# Changing a nanobody against UPF0235 protein GEU80_15465

The target is the bacterial UPF0235 protein GEU80_15465: MRSDPRQTGGAQRAQRSVARLPVRLTPRASRDAIGAVKDGTLAVRVTAPPVDGATNAALIKLLAKHLRVPKSALRIASGDTSRQKVVEVEGVTAEELHKRLESWATT

The starting nanobody, numbered sequentially along its chain: QVQLQESGGGLVQPGGSLRLSCAASGDTSSIGIVGWYRQAPGHQRELVAVKYFAGGTDYTESVKGRFTISRDNARKMVYLQMNSLKPEDTAVYYCNAETLNFDSDSGSKNDYWGQGTQVTVSS

Predicted complex (target, then binder):
Amino acid sequence: MRSDPRQTGGAQRAQRSVARLPVRLTPRASRDAIGAVKDGTLAVRVTAPPVDGATNAALIKLLAKHLRVPKSALRIASGDTSRQKVVEVEGVTAEELHKRLESWATT
Amino acid sequence: QVQLQESGGGLVQPGGSLRLSCAASGDTSSIGIVGWYRQAPGHQRELVAVKYFAGGTDYTESVKGRFTISRDNARKMVYLQMNSLKPEDTAVYYCNAETLNFDSDSGSKNDYWGQGTQVTVSS
């Protein structure tokens, strides 16, 4: 929190943040999983078939669970019909996004 | 495996600037986080700056507004632009890279470090 701003605080700033998460989605996998970062892109696997509506829904469900955000905080900003996607996560900074991903991997 | 090599350190007067470079080689596509750390004599290594794969950056408080981390993936380079240098910035600076796998079954996190480059700020 900056000491001088009249109306801004850390929590309010985070709530207005939108983190962008680049994803490479692999459908028809043996299990749902969040995997490695490769070329700045998070690998994600889902069991759902390679039909965009089903895979997109599975991606959102998996990310919401592991990032501990409501599904309504997530949307596919680009790549709706592509395996290479960008998911926007409302209410978190990029730092917070990373911490949530790491927390899940270590538990 | 990832190899990191720093360059650009040296002797500079207070108020001066330096740009540190870190060349990455090997399996650089697996790098998810890059950072700069520094170690002064008699002190533990401390974080200076970090850049996350999803685009955010963090800085230790004493360098905010003066230092900037950046990454050029095409050239496989990580940079630290250091402006308005002070004697207390004197340290060996280390480039850091982390590879990230968040898979709950096979996940791992590996750190890679360069050899360090000396920055000395003295009149």

All structures and effects here are computational predictions, not lab measurements.

1. The first mutant combines Gly32→Leu in CDR1 with Asp58→Thr in CDR2, and the predicted effect is strongly negative. Gly32 only grazes the target's Val37, while Asp58 lies near the like-charged target Glu95. The mutant has no reliable binding pose, so its contacts cannot be read. Leucine may be too bulky here, but neither change can be blamed alone.

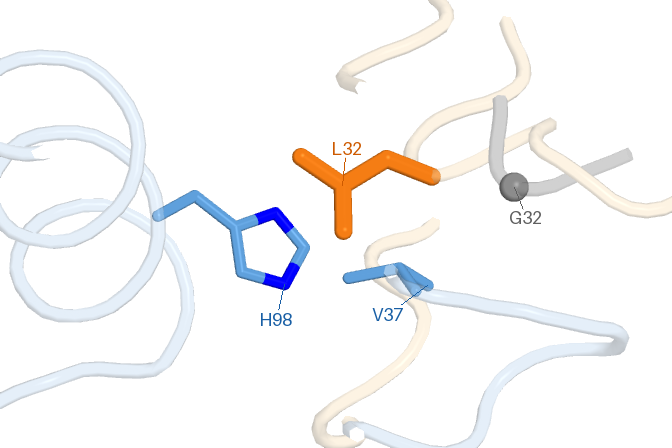
Gly32→Leu beside target Val37 and His98, with the old side chain gray, the new one orange and target residues blue. Each close-up shows one of several predicted models, with close polar atoms joined by dashes; only those that persist from model to model count as bonds in the text.

2. Pairing Gly32→Ala with Glu98→Val in CDR3 has a positive predicted effect. Alanine's methyl group rests against target Val37, which glycine hardly reached. Valine makes no lasting target contact, but it removes a negative charge from beside target Glu102. Either could plausibly help, and both go into the template, the best design so far, on which each new mutant is built.

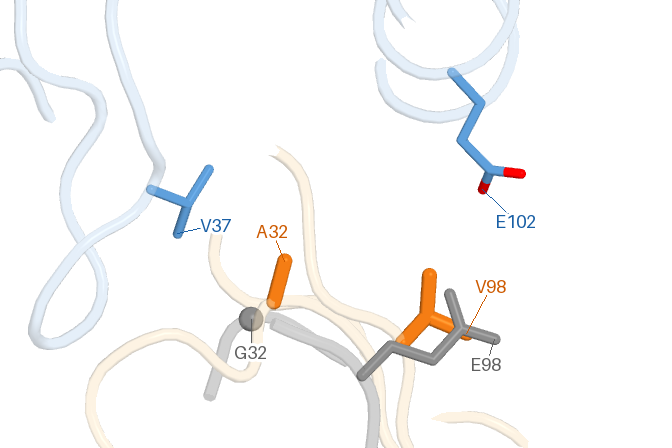
Glu98→Val and Gly32→Ala, with target Val37 and Glu102.

3. For Asp105→Pro in CDR3, the predicted effect is positive. Asp105 formed a salt bridge with target Arg31 in the starting design, but in the template it has no stable contact, and neither does proline. The binder's Ser30 also loses a hydrogen bond to target Lys38. The contacts do not explain the gain, though proline may usefully stiffen the loop. It joins the template.

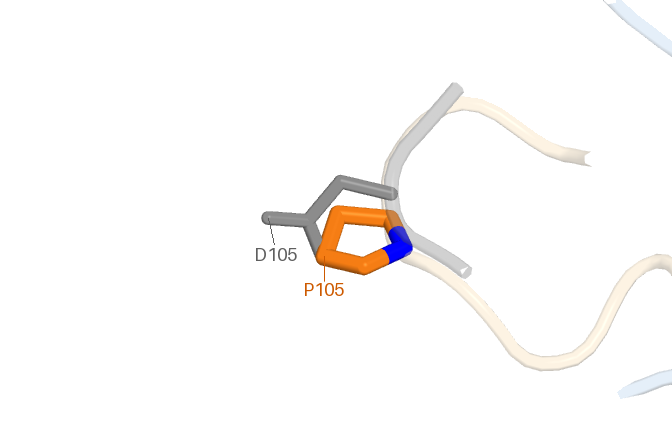
Asp105→Pro, with no target residue near enough to draw.

4. Lys109→Arg, also in CDR3, gives a positive predicted effect. Arginine keeps lysine's salt bridge to Glu102 on the target's helix and gives up a contact with target Thr107. Elsewhere some packing is lost, but the binder's Thr57 gains a backbone hydrogen bond to target Glu95, and its Leu100 meets target Glu102. Arginine's broad charged group may suit the glutamate better. The template now carries Arg109.

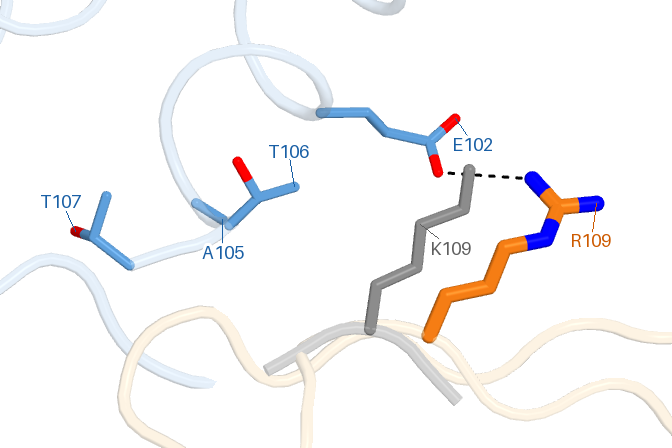
Lys109→Arg, with target Glu102, Ala105, Thr106 and Thr107.

5. With Ala32→Ser and, in CDR3, Ser108→Arg, the predicted effect is negative. Serine still touches target Val37, though its hydroxyl is a less natural partner for a hydrophobic side chain. Arginine reaches target Thr106, where Ser108 only brushed Ala105. The binder loses hydrogen bonds from Thr57 to target Glu95 and from Asp103 to target Ile34. Either change could be responsible, and neither is kept.

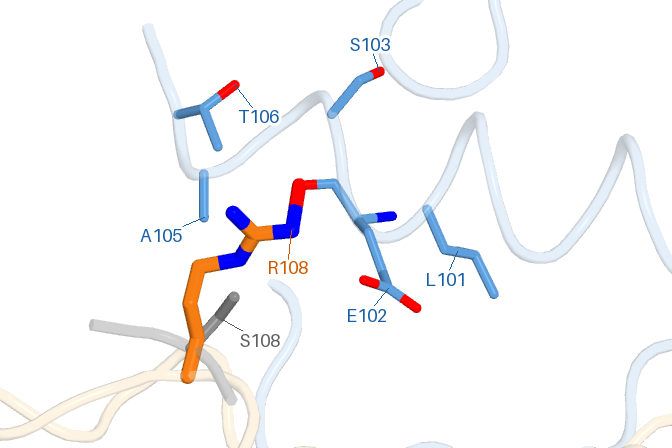
Ser108→Arg, with target residues Leu101, Glu102, Ala105 and Thr106 among those drawn.

6. Ser29→Pro in CDR1 together with Leu100→Val in CDR3 has a negative predicted effect. Proline retains the backbone bond to target Asp39 but cannot reproduce serine's hydrogen bond to Lys38. Leu100 lies against target Val37 and Glu102 and bonds to the Val37 backbone, whereas the shorter valine makes only glancing contacts. Losing that anchor is a plausible cause, though the two changes are not separated. The template stands.

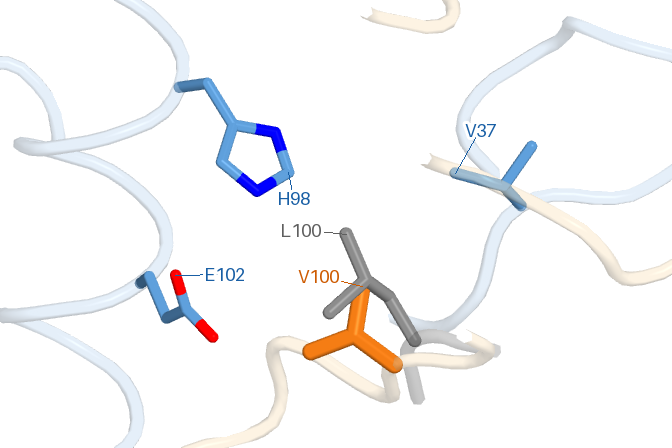
Leu100→Val, with target Val37, His98 and Glu102.

7. The predicted effect of Asp27→Lys in CDR1 is neutral. Asp27's original salt bridge to target Lys38 has already faded to a faint touch in the template, and lysine finds no partner. The binder's Ser29 also loses its hydrogen bond to Lys38, suggesting that this polar patch contributes little. Asp27 stays.

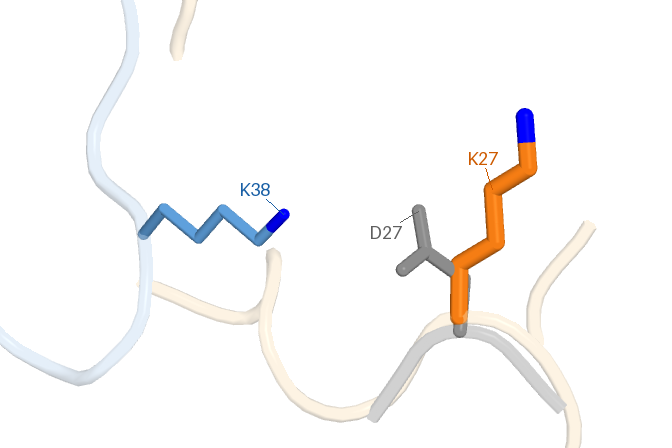
Asp27→Lys near target Lys38.

8. Combining Asp27→Glu with Phe102→Tyr in CDR3 gives a negative predicted effect. Glu27 has no consistent target contact. Phe102 sits between the target's strands and helix, against Ile34, Leu42, Leu101 and Glu102. Tyrosine keeps the first three and trades Glu102 for Ala105, while the neighboring Asp103 loses its backbone bond to target Ile34. Since position 27 tolerated lysine, the added hydroxyl in a hydrophobic site is the likelier culprit, although it is not tested alone. Both changes are dropped.

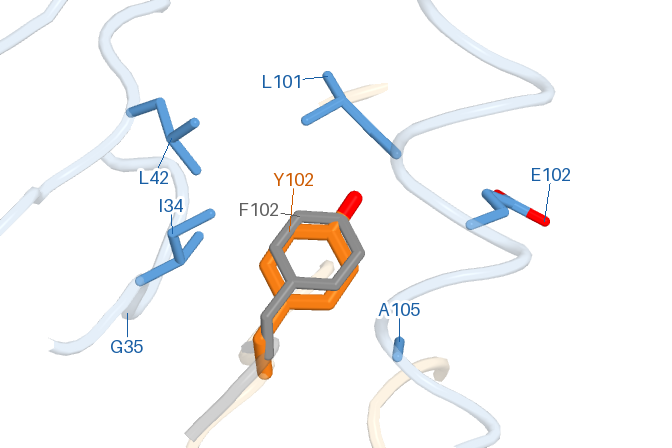
Phe102→Tyr, with target Ile34, Gly35, Leu42, Leu101, Glu102 and Ala105.

9. Tyr52→Val in CDR2 has a strongly negative predicted effect. Tyrosine lies across Glu95 and His98 on the target's helix, but valine reaches only His98. The rest of CDR2 loosens too: Phe53 and Ala54 lose their contacts with target His98, and Thr57 its bond to Glu95. A short, branched side chain seems unable to hold this loop against the helix, and the template is unchanged.

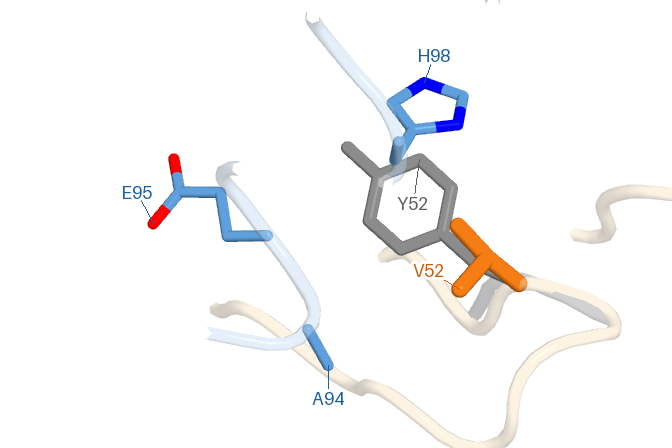
Tyr52→Val, with target Ala94, Glu95 and His98.

10. For Ser29→Asn, the predicted effect is negligible. Asparagine replaces the hydrogen bond to target Lys38 with packing against Lys38 and Asp39, and preserves the backbone bond to Asp39. The serine hydroxyl looks dispensable, but with nothing gained, Ser29 remains.

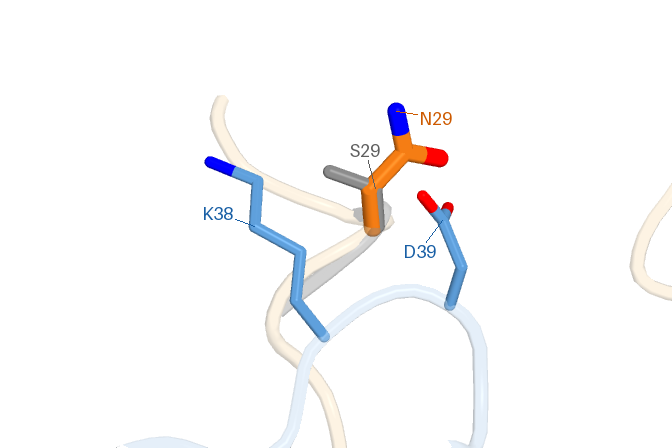
Ser29→Asn beside target Lys38 and Asp39.

11. Val50→Met in CDR2 is neutral in its predicted effect. Neither side chain engages the target steadily, so exchanging one hydrophobic residue for another probably leaves the interface undisturbed. The template keeps valine.

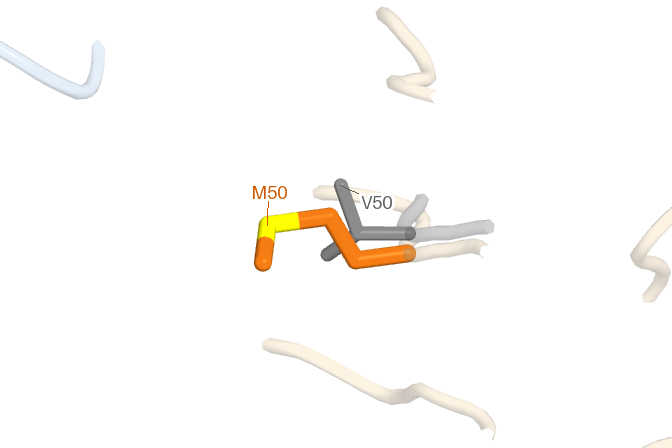
Val50→Met, with no target residue close enough to show.

12. Asp58→Asn has essentially no predicted effect. Asparagine turns a like-charge encounter with target Glu95 into a hydrogen bond, but the adjacent Thr57 loses its own bond to that glutamate. The gain and loss may cancel, and the change is not adopted.

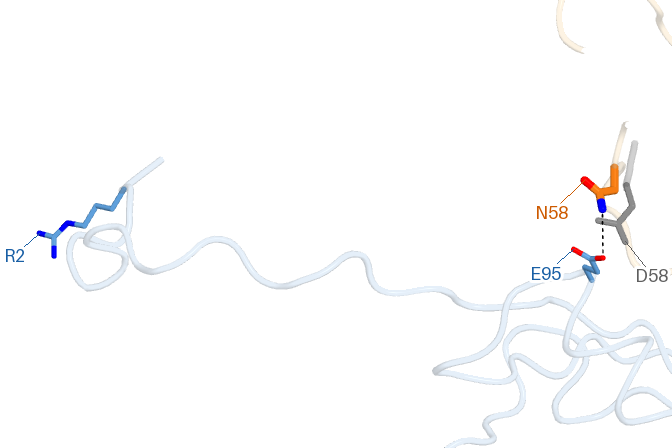
Asp58→Asn, with target Glu95 and Arg2.

13. With Ala54→Asn in CDR2, the predicted effect is negative. Alanine nestles against target Leu21 and bonds through its backbone to His98. Asparagine gives up both for a hydrogen bond to the backbone of target Ala94. This spot appears to suit a small nonpolar residue, and alanine stays.

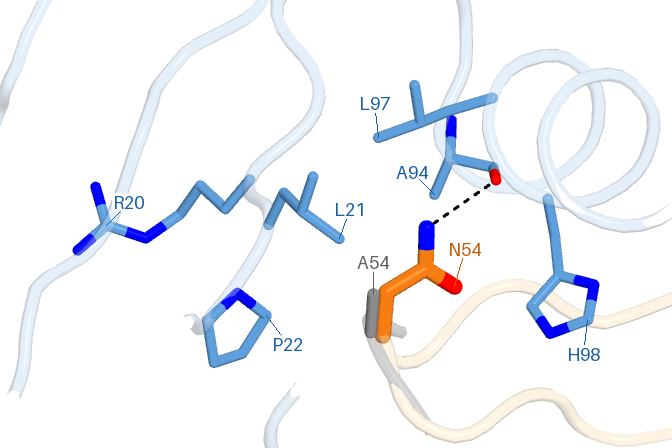
Ala54→Asn, with target Leu21, Ala94, Leu97 and His98 among its neighbors.

14. A mutant carrying Tyr59→Trp in CDR2 and Phe102→Lys shows a strongly negative predicted effect. Position 59 has no regular target contact with either ring. Lysine still touches target Ile34 and Leu101, and adds contact with Trp104 and hydrogen bonds to the helix backbone, but it loses Leu42 and Glu102. Putting a charge in place of the hydrophobic ring is the probable cause, though Trp59 cannot be ruled out. Neither change is carried forward.

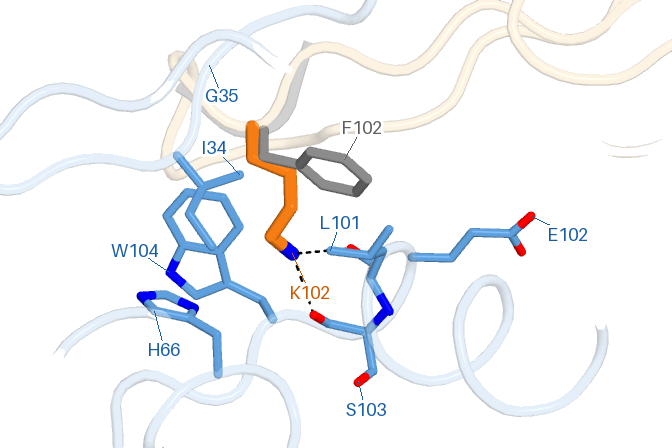
Phe102→Lys, with target residues including Ile34, Gly35, Leu101, Ser103 and Trp104.

15. The predicted effect of Asn101→Val in CDR3 is strongly negative. Both side chains touch target Ala36, but next door the binder's Leu100 loses its packing against target Val37 and Glu102. Asparagine may help shape the loop as it runs along the target's strand, and it is retained.

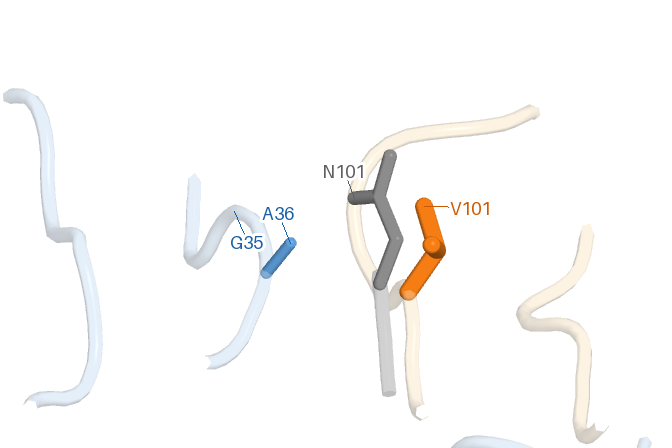
Asn101→Val beside target Gly35 and Ala36.

16. Tyr52→Lys has a neutral predicted effect. Like valine, lysine touches only target His98 and costs Thr57 its bond to Glu95, so those losses alone cannot explain valine's result. This time Phe53 and Ala54 stay in contact with target His98. A long side chain may be enough to support the loop, and a positive charge may suit the nearby Glu95. Tyrosine remains in the template.

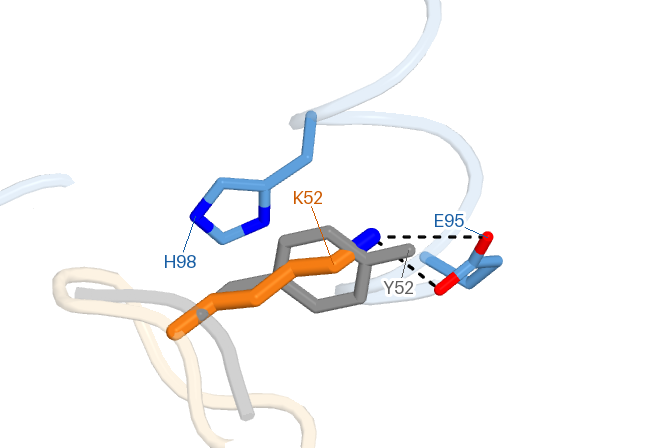
Tyr52→Lys, with target Glu95 and His98.

17. Gly56→Leu in CDR2 produces a negative predicted effect. Leucine presses on target Ala94 and Glu95, which glycine merely skims. Despite this and some gains elsewhere, the binder's Tyr52 and Thr57 lose their contacts with Glu95, and Ala54 its bond to His98. The bulk probably shifts the loop on the helix, so glycine stays.

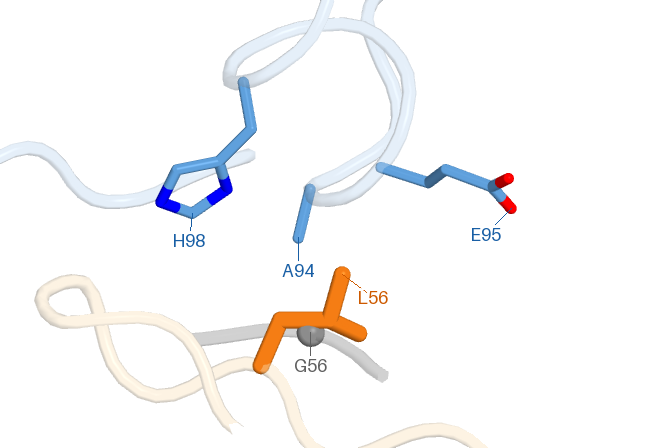
Gly56→Leu, with target Ala94, Glu95 and His98.

18. For Asn101→His, the predicted effect is negative, though less so than for valine. Histidine keeps the contact with target Ala36, and the binder's Phe102 and Ser108 pick up some packing. However, Leu100 again lets go of target Glu102, and Asp103 loses its backbone bond to target Ile34. This also fits a loop-shaping role for asparagine, and the change is discarded.

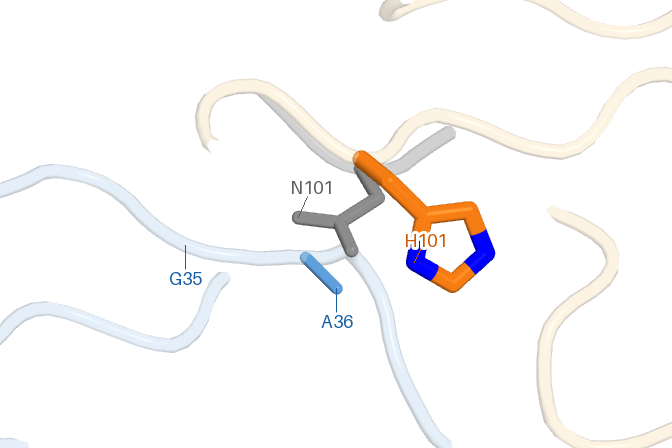
Asn101→His beside target Gly35 and Ala36.

The best design is mutant 4, which carries Gly32→Ala, Glu98→Val, Asp105→Pro and Lys109→Arg. It is predicted to be far better than the starting nanobody, with a confidently modelled interface.

Its sequence is: QVQLQESGGGLVQPGGSLRLSCAASGDTSSIAIVGWYRQAPGHQRELVAVKYFAGGTDYTESVKGRFTISRDNARKMVYLQMNSLKPEDTAVYYCNAVTLNFDSPSGSRNDYWGQGTQVTVSS

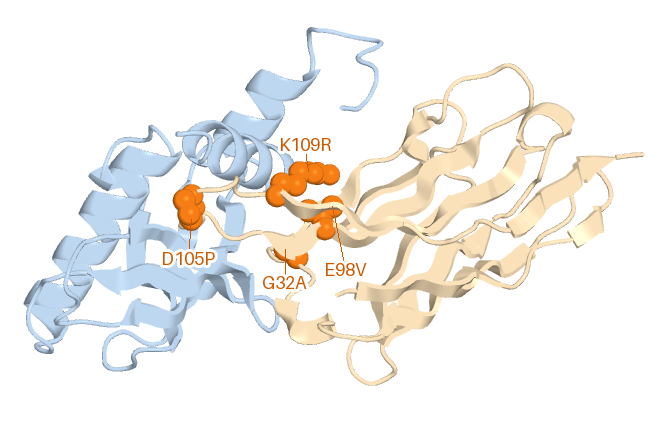
The final complex, with the target pale blue, the binder pale orange and the side chains that differ from the start as orange spheres.

Against this target, the predictions favor a binder that grips both the strand running from Ile34 to Lys38 and the helix face from Glu95 to Glu102. In CDR3, the binder's Leu100, Phe102 and Asp103 bond backbone to backbone with that strand, and Asp103 also pairs with target Arg31. The favored side chains are leucine at 100, asparagine at 101, phenylalanine at 102 and proline at 105, with arginine at 109 to meet target Glu102.

In CDR2, the binder's Phe53 fills a hydrophobic patch formed by target Leu21, Val37, Leu42 and Leu101. Around it, the predictions favor tyrosine or lysine at 52, a small alanine at 54 and glycine at 56. Alanine at 32 and an uncharged residue at 98 are favored as a pair, while binder positions 27, 29, 50 and 58 each tolerate a substitution without gain.

The predictions argue against valine at binder position 52, larger residues at 54 or 56, and valine or histidine at 101. Less certainly, because these changes came in pairs, they also disfavor bulk at 32, a shorter side chain at 100 and polar groups at 102.